# Substitutions in a minibinder against ComG

The target is competence protein ComG from Exiguobacterium, possibly a single domain of it, and the binder has 91 residues.

Target sequence: MIVVTWILGASLFWYTDIERSTERLSRDILAIRFEAHLLVAKANCKAKAAVITRPTGTVSCRPLGSGTTEVEIRLVTGERHKEVIYFDE

Starting binder: SEMEEQLDELEAADDEGAPEIDEETLDKIDKDLDKTEKSNNSMAAAVKSSGPGAAPLKKALDKMYKKNSKLLKRGKRILRRMRRKLAKKNQ

The site follows a long helical stretch of the target, roughly I7 to V40, and takes in nearby R54, P55, T56 and T77. Binder helix 1 lies over target T22 to R33 and reaches R54. The following loop passes target E35, A36 and L39, helix 2 runs back from target I32 to W14, and helix 3 meets target I7 to Y15.

All structures and outcomes here are predictions, and none rests on a binding measurement. Each step is compared with the template, the best design so far.

## Step 1: I29T

I29T, in binder helix 2, ranks better and becomes the template. The isoleucine packs against target D28, I29 and I32, and threonine keeps the contacts with D28 and I32. Binder T25 and the backbone of binder D22 also gain hydrogen bonds to target E35. A small, neutral, polar side chain may suit this border between charged and greasy surface.

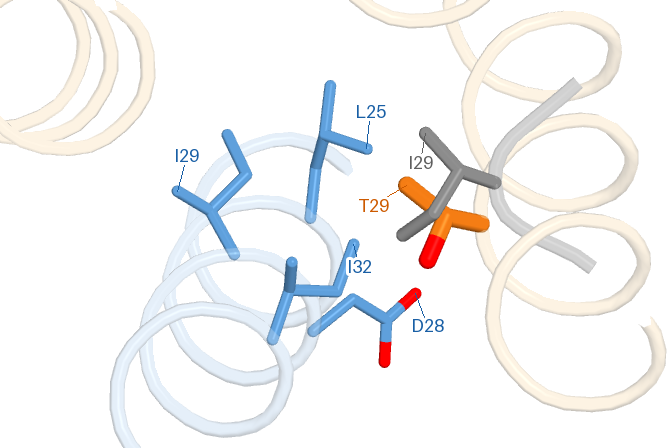
Binder I29T with target L25, D28, I29 and I32; close-ups show the old side chain in gray, the new one in orange and target residues in blue. Throughout, dashed lines are the polar contacts of just the one model drawn; the description keeps to bonds found in a majority of the models.

## Step 2: L10W/N40Y/S50V

L10W/N40Y/S50V ranks far worse and is dropped. In the template, binder L10 in helix 1 sits against target I29, I32 and R33, N40 in helix 2 grazes target I18, and loop residue S50 meets target W6. The variant has no reliable placement on the target. Tryptophan may be too large for the leucine's space, but the three effects cannot be separated.

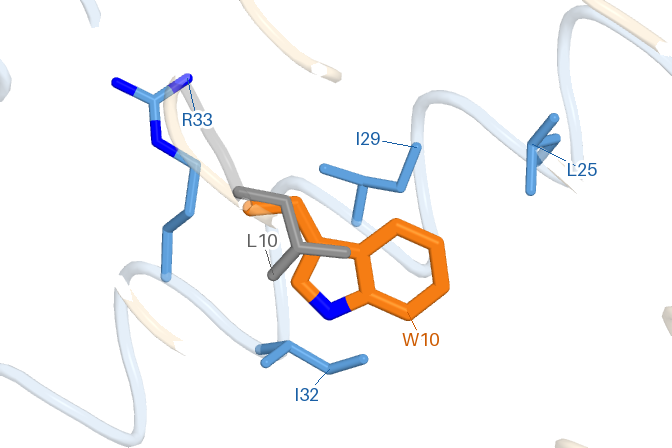
Binder L10W with target L25, I29, I32 and R33.

## Step 3: M82L

With M82L in helix 3, the design ranks worse, so methionine stays. Either side chain only brushes target I32. Small shifts appear elsewhere, including binder S42 replacing A46 against target W14, but the contacts do not explain the decline.

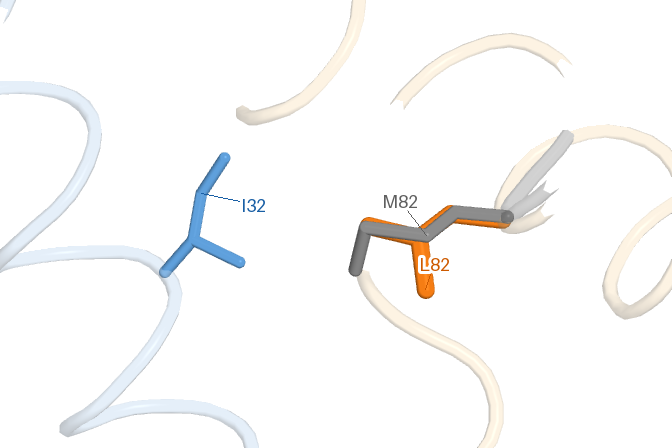
Binder M82L with target I32.

## Step 4: K35E

K35E in helix 2 leaves the ranking about level and is not kept. The lysine hardly reaches target R24, while glutamate forms a salt bridge with it. The charges now match, but an exposed ion pair may gain little over the same groups in water.

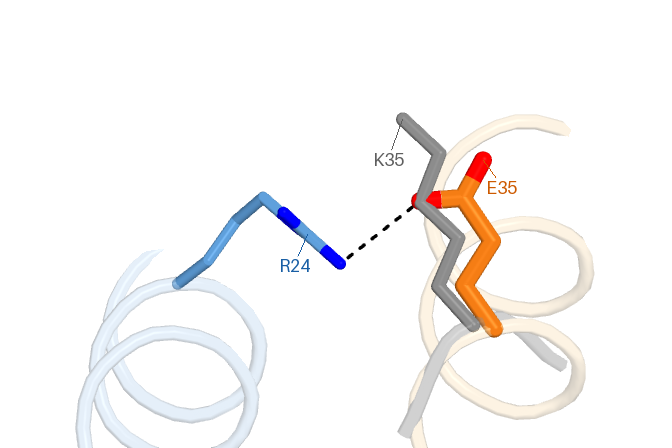
Binder K35E with target R24.

## Step 5: M43K

M43K, further along helix 2, ranks far worse and is discarded. Methionine rests on target W14. Lysine touches target W14, D17 and I18 and forms a salt bridge with D17, but binder S39 loses its hydrogen bond to D17 and binder L61 leaves target S11. Placing a charge among nonpolar side chains probably costs more than the bridge returns.

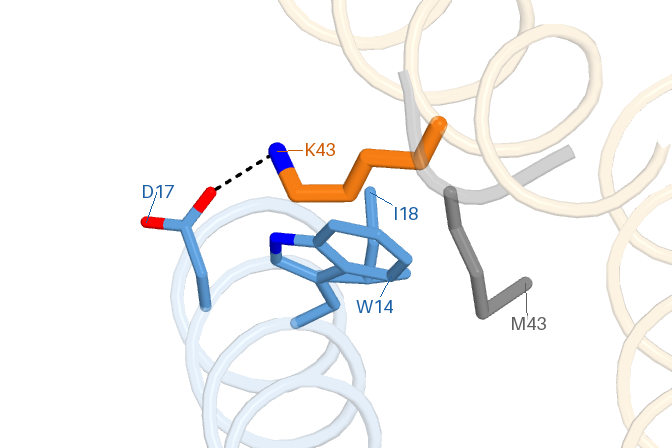
Binder M43K with target W14, D17 and I18.

## Step 6: T29D

The design ranks far worse with T29D, and the template stands. Binder T29 lies against target D28 and I32; with aspartate, the complex can no longer be modelled with confidence. A carboxylate here would face both a like charge and a hydrophobic side chain, which may explain why neutral threonine fits and aspartate does not.

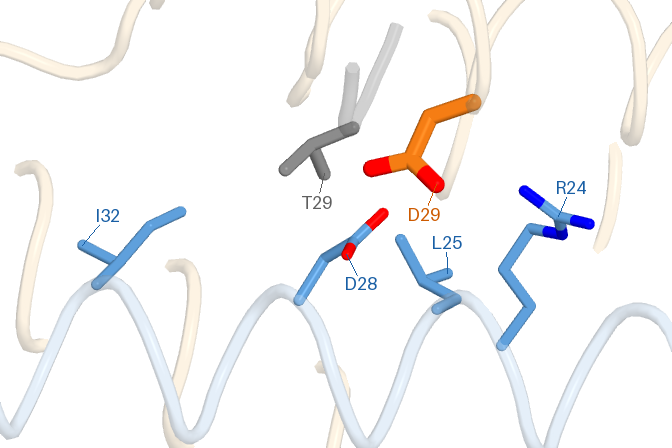
Binder T29D with target R24, L25, D28 and I32.

## Step 7: E20Y/A54E/K58P

E20Y/A54E/K58P ranks far worse and is set aside. Binder loop residues E20 and A54 only skim target L39 and I7, respectively, and binder K58 has no lasting target contact. Even so, the variant finds no dependable pose. Proline may disrupt helix 3, or glutamate may sit poorly near target I7, but neither is tested alone.

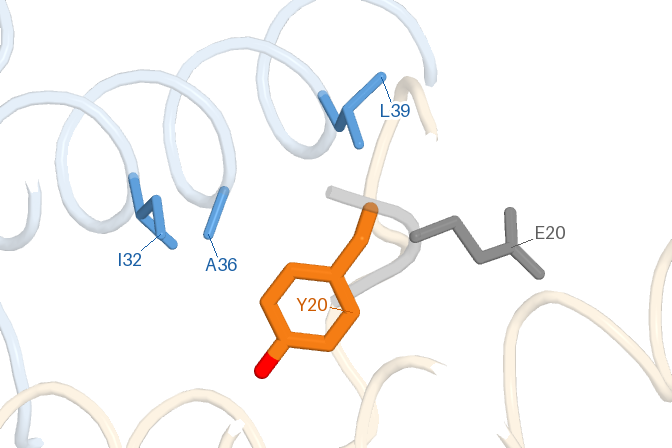
Binder E20Y with target I32, A36 and L39.

## Step 8: M3F/E20D/S42K

M3F/E20D/S42K ranks better, and all three substitutions enter the template. Binder F3, in helix 1, covers target T22, L25 and I29 as methionine did, now with a rigid ring. Binder D20 settles against target L39 and K42 against target W14, firming up marginal contacts. Binder E2 and S50 pick up target S26 and I7, while A46 and L61 lose target W14 and S11. Closer packing may account for the gain, though no single substitution can take the credit.

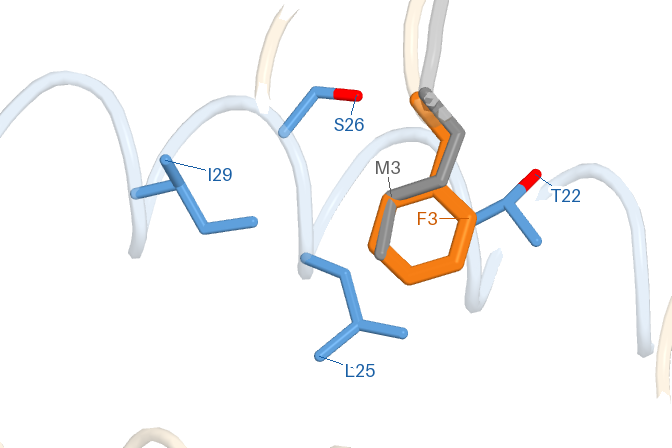
Binder M3F with target T22, L25, S26 and I29.

## Step 9: I21R

I21R, in the loop after helix 1, ranks far worse and is rejected. Isoleucine nestles against target I32, E35 and A36, whereas arginine only grazes target I32, E35 and L39. Binder E16 also loses hydrogen bonds to target R54 and T56. The compact hydrophobic side chain appears to anchor the loop, and arginine forms no compensating salt bridge with target E35.

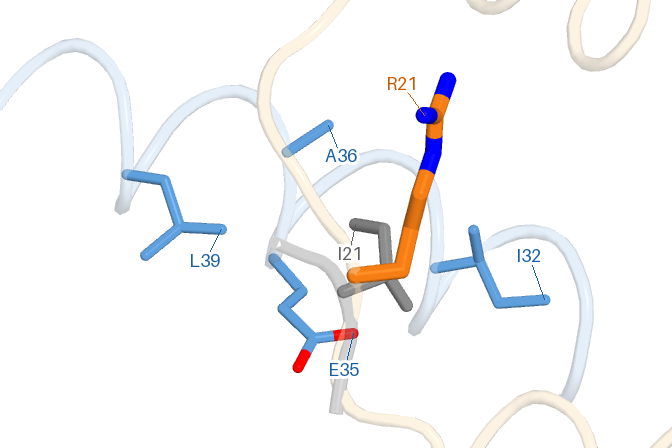
Binder I21R with target I32, E35, A36 and L39.

## Step 10: D22T

At the next loop position, D22T ranks worse, so aspartate remains. Binder D22 hydrogen-bonds through its backbone to target E35, despite their like charges. Threonine keeps that bond, removes the charge conflict, and adds packing and further hydrogen bonding with E35. These changes look favorable and leave the result unexplained.

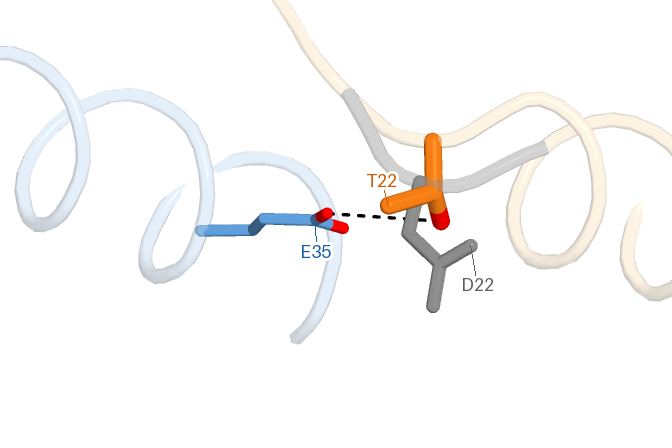
Binder D22T with target E35.

## Step 11: E9Q

E9Q in helix 1 ranks about the same, and the template is unchanged. Glutamate and glutamine both lie against target R33 and T77. Their similar shapes preserve the packing, and the negative charge seems to add little in this template.

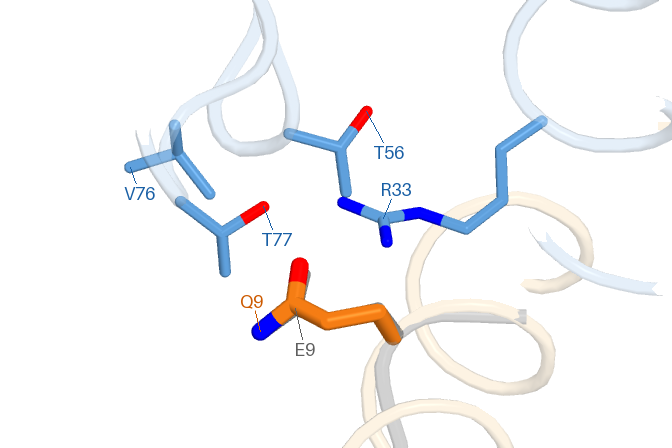
Binder E9Q with target R33, T56, V76 and T77.

## Step 12: L7F/E9D/D22K

L7F/E9D/D22K ranks worse and is not carried forward. Binder L7 in helix 1 touches target I29, but F7 holds no steady contact. The shorter binder D9 forms a salt bridge with target R33 and gives up T77. Binder K22 keeps the backbone bond to target E35 and packs against it without a salt bridge. Binder F3 and Q6 lose target I29, and E2 loses target S26, suggesting that helix 1 sits less snugly; the responsible substitution is uncertain.

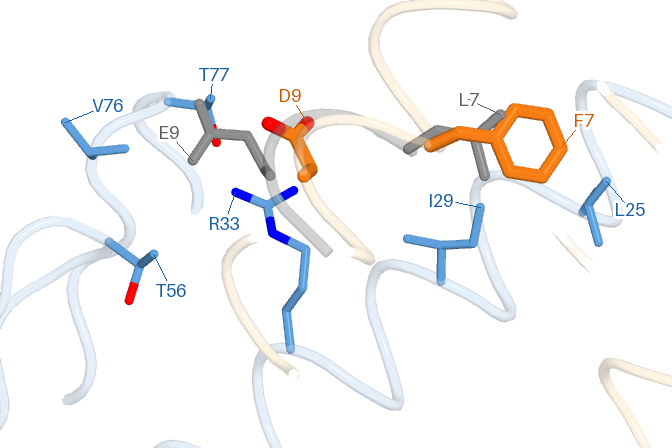
Binder E9D and L7F with target L25, I29, R33, T56, V76 and T77.

## Step 13: L7F/E9P/A13R

L7F/E9P/A13R, all in helix 1, ranks far worse and is dropped. In the template, binder L7 meets target I29, E9 meets target R33 and T77, and A13 just reaches target T56. No trustworthy pose emerges for the variant. Proline could break the helix and arginine could be repelled by target R33, but their effects are mixed with that of L7F.

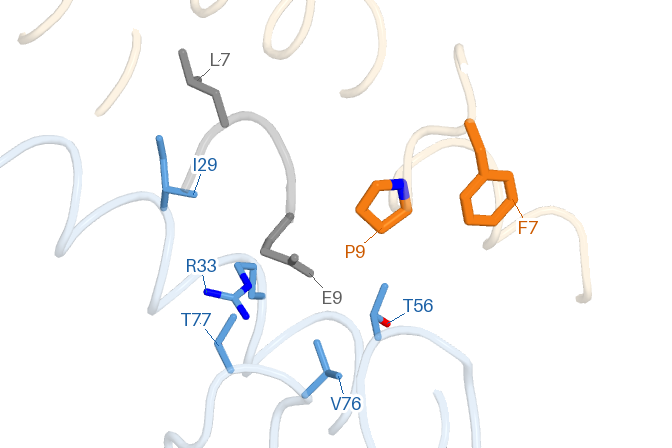
Binder E9P and L7F, with the variant laid onto the template's pose, beside target I29, R33, T56, V76 and T77.

## Step 14: A13L

A13L ranks better and gives the new template. Where alanine scarcely reaches target T56, leucine packs against target R33, A36 and T56, apparently filling a gap between the target's helix and loop. Binder E9 gains a salt bridge with target R33, and the backbone of binder F3 bonds to target S26. These gains seem to outweigh losses between binder E16 and target R54 and P55, and between binder I21 and target E35.

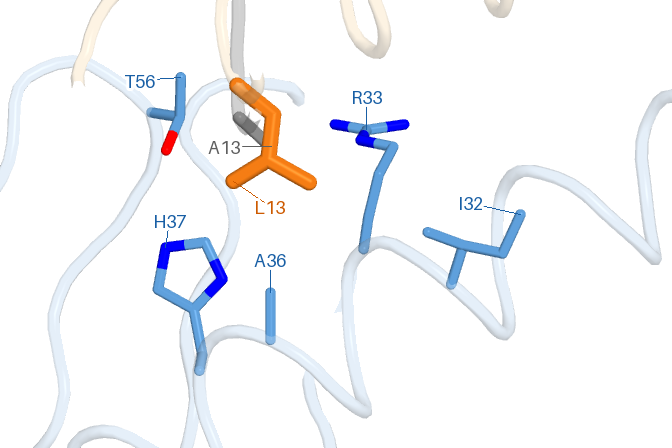
Binder A13L with target I32, R33, A36, H37 and T56.

## Step 15: F3E

With F3E the design ranks worse, and phenylalanine is retained. The ring covers target T22, L25 and I29, while glutamate keeps only T22, and the backbone bond to target S26 disappears. Binder L7 leaves target I29 and binder E9 loses its salt bridge, although binder L13 and I21 gain some packing. This patch appears to prefer nonpolar cover, which methionine also supplied.

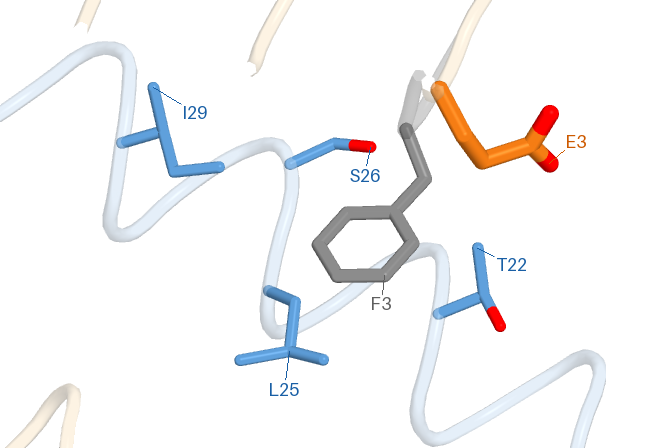
Binder F3E with target T22, L25, S26 and I29.

## Step 16: D22N/T25R/L26I

D22N/T25R/L26I ranks about even with the template and is not adopted. Binder N22 keeps the backbone bond to target E35 without the like charge. In helix 2, binder R25 trades threonine's hydrogen bond with target E35 for a salt bridge and extends its packing from target I32 to A31 and E35. Binder I26 loses leucine's faint contact with target I32. Better charge matching brings no net gain, though opposing effects could be cancelling.

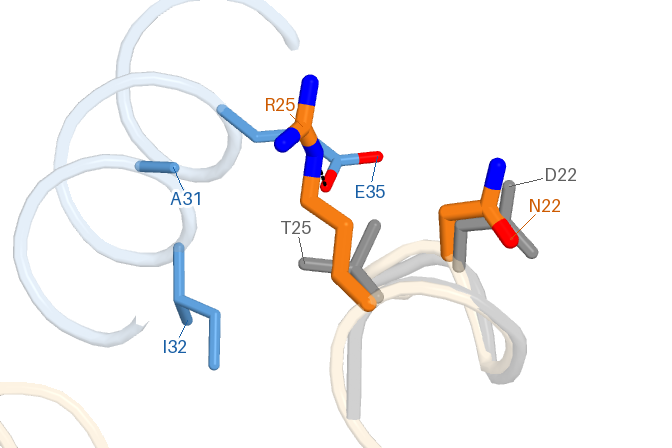
Binder T25R and D22N with target A31, I32 and E35.

## The resulting design

The best design is the template from step 14, carrying M3F/A13L/E20D/I29T/S42K. It ranks far better than the start, and its interface is predicted with confidence.

Final binder: SEFEEQLDELEALDDEGAPDIDEETLDKTDKDLDKTEKSNNKMAAAVKSSGPGAAPLKKALDKMYKKNSKLLKRGKRILRRMRRKLAKKNQ

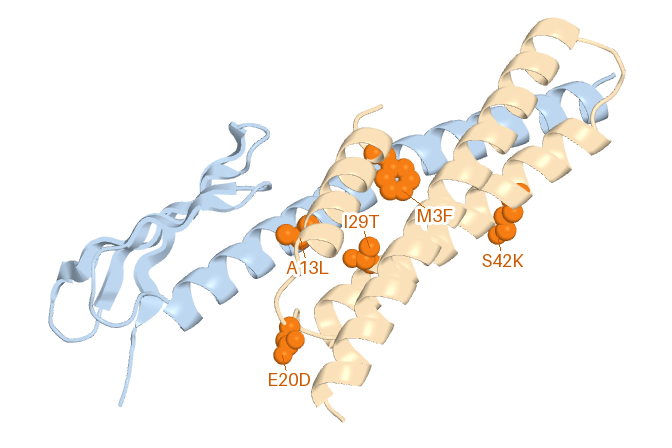
The whole final complex, with the target in pale blue, the binder in pale orange and side chains that differ from the start as orange spheres.

## What this target wants

The predictions favor nonpolar cover along the target helix. The best support is for binder F3 over target T22, L25 and I29, binder L13 between target R33, A36 and T56, binder I21 on target I32 and A36, and binder M43 on target W14, Y15 and I18. Binder L7 and L10 also cover target I29, though neither is varied alone. At binder position 29, beside target D28, small neutral threonine is preferred to isoleucine or aspartate.

Polar contacts frame this packing in the model: binder Q6 and E9 with target R33, binder E16 with target R54 and T56, binder T25 and the D22 backbone with target E35, and binder S39 with target D17.

The predictions argue against the charged side chains tried at binder positions 3, 21, 29 and 43. Proline within a helix and aromatics at binder positions 7 and 10 are also suspect, on evidence from combined substitutions only. Adding a salt bridge or removing a like charge does not reliably improve a design; preserving hydrophobic contacts and filling an adjacent gap fares better in these predictions.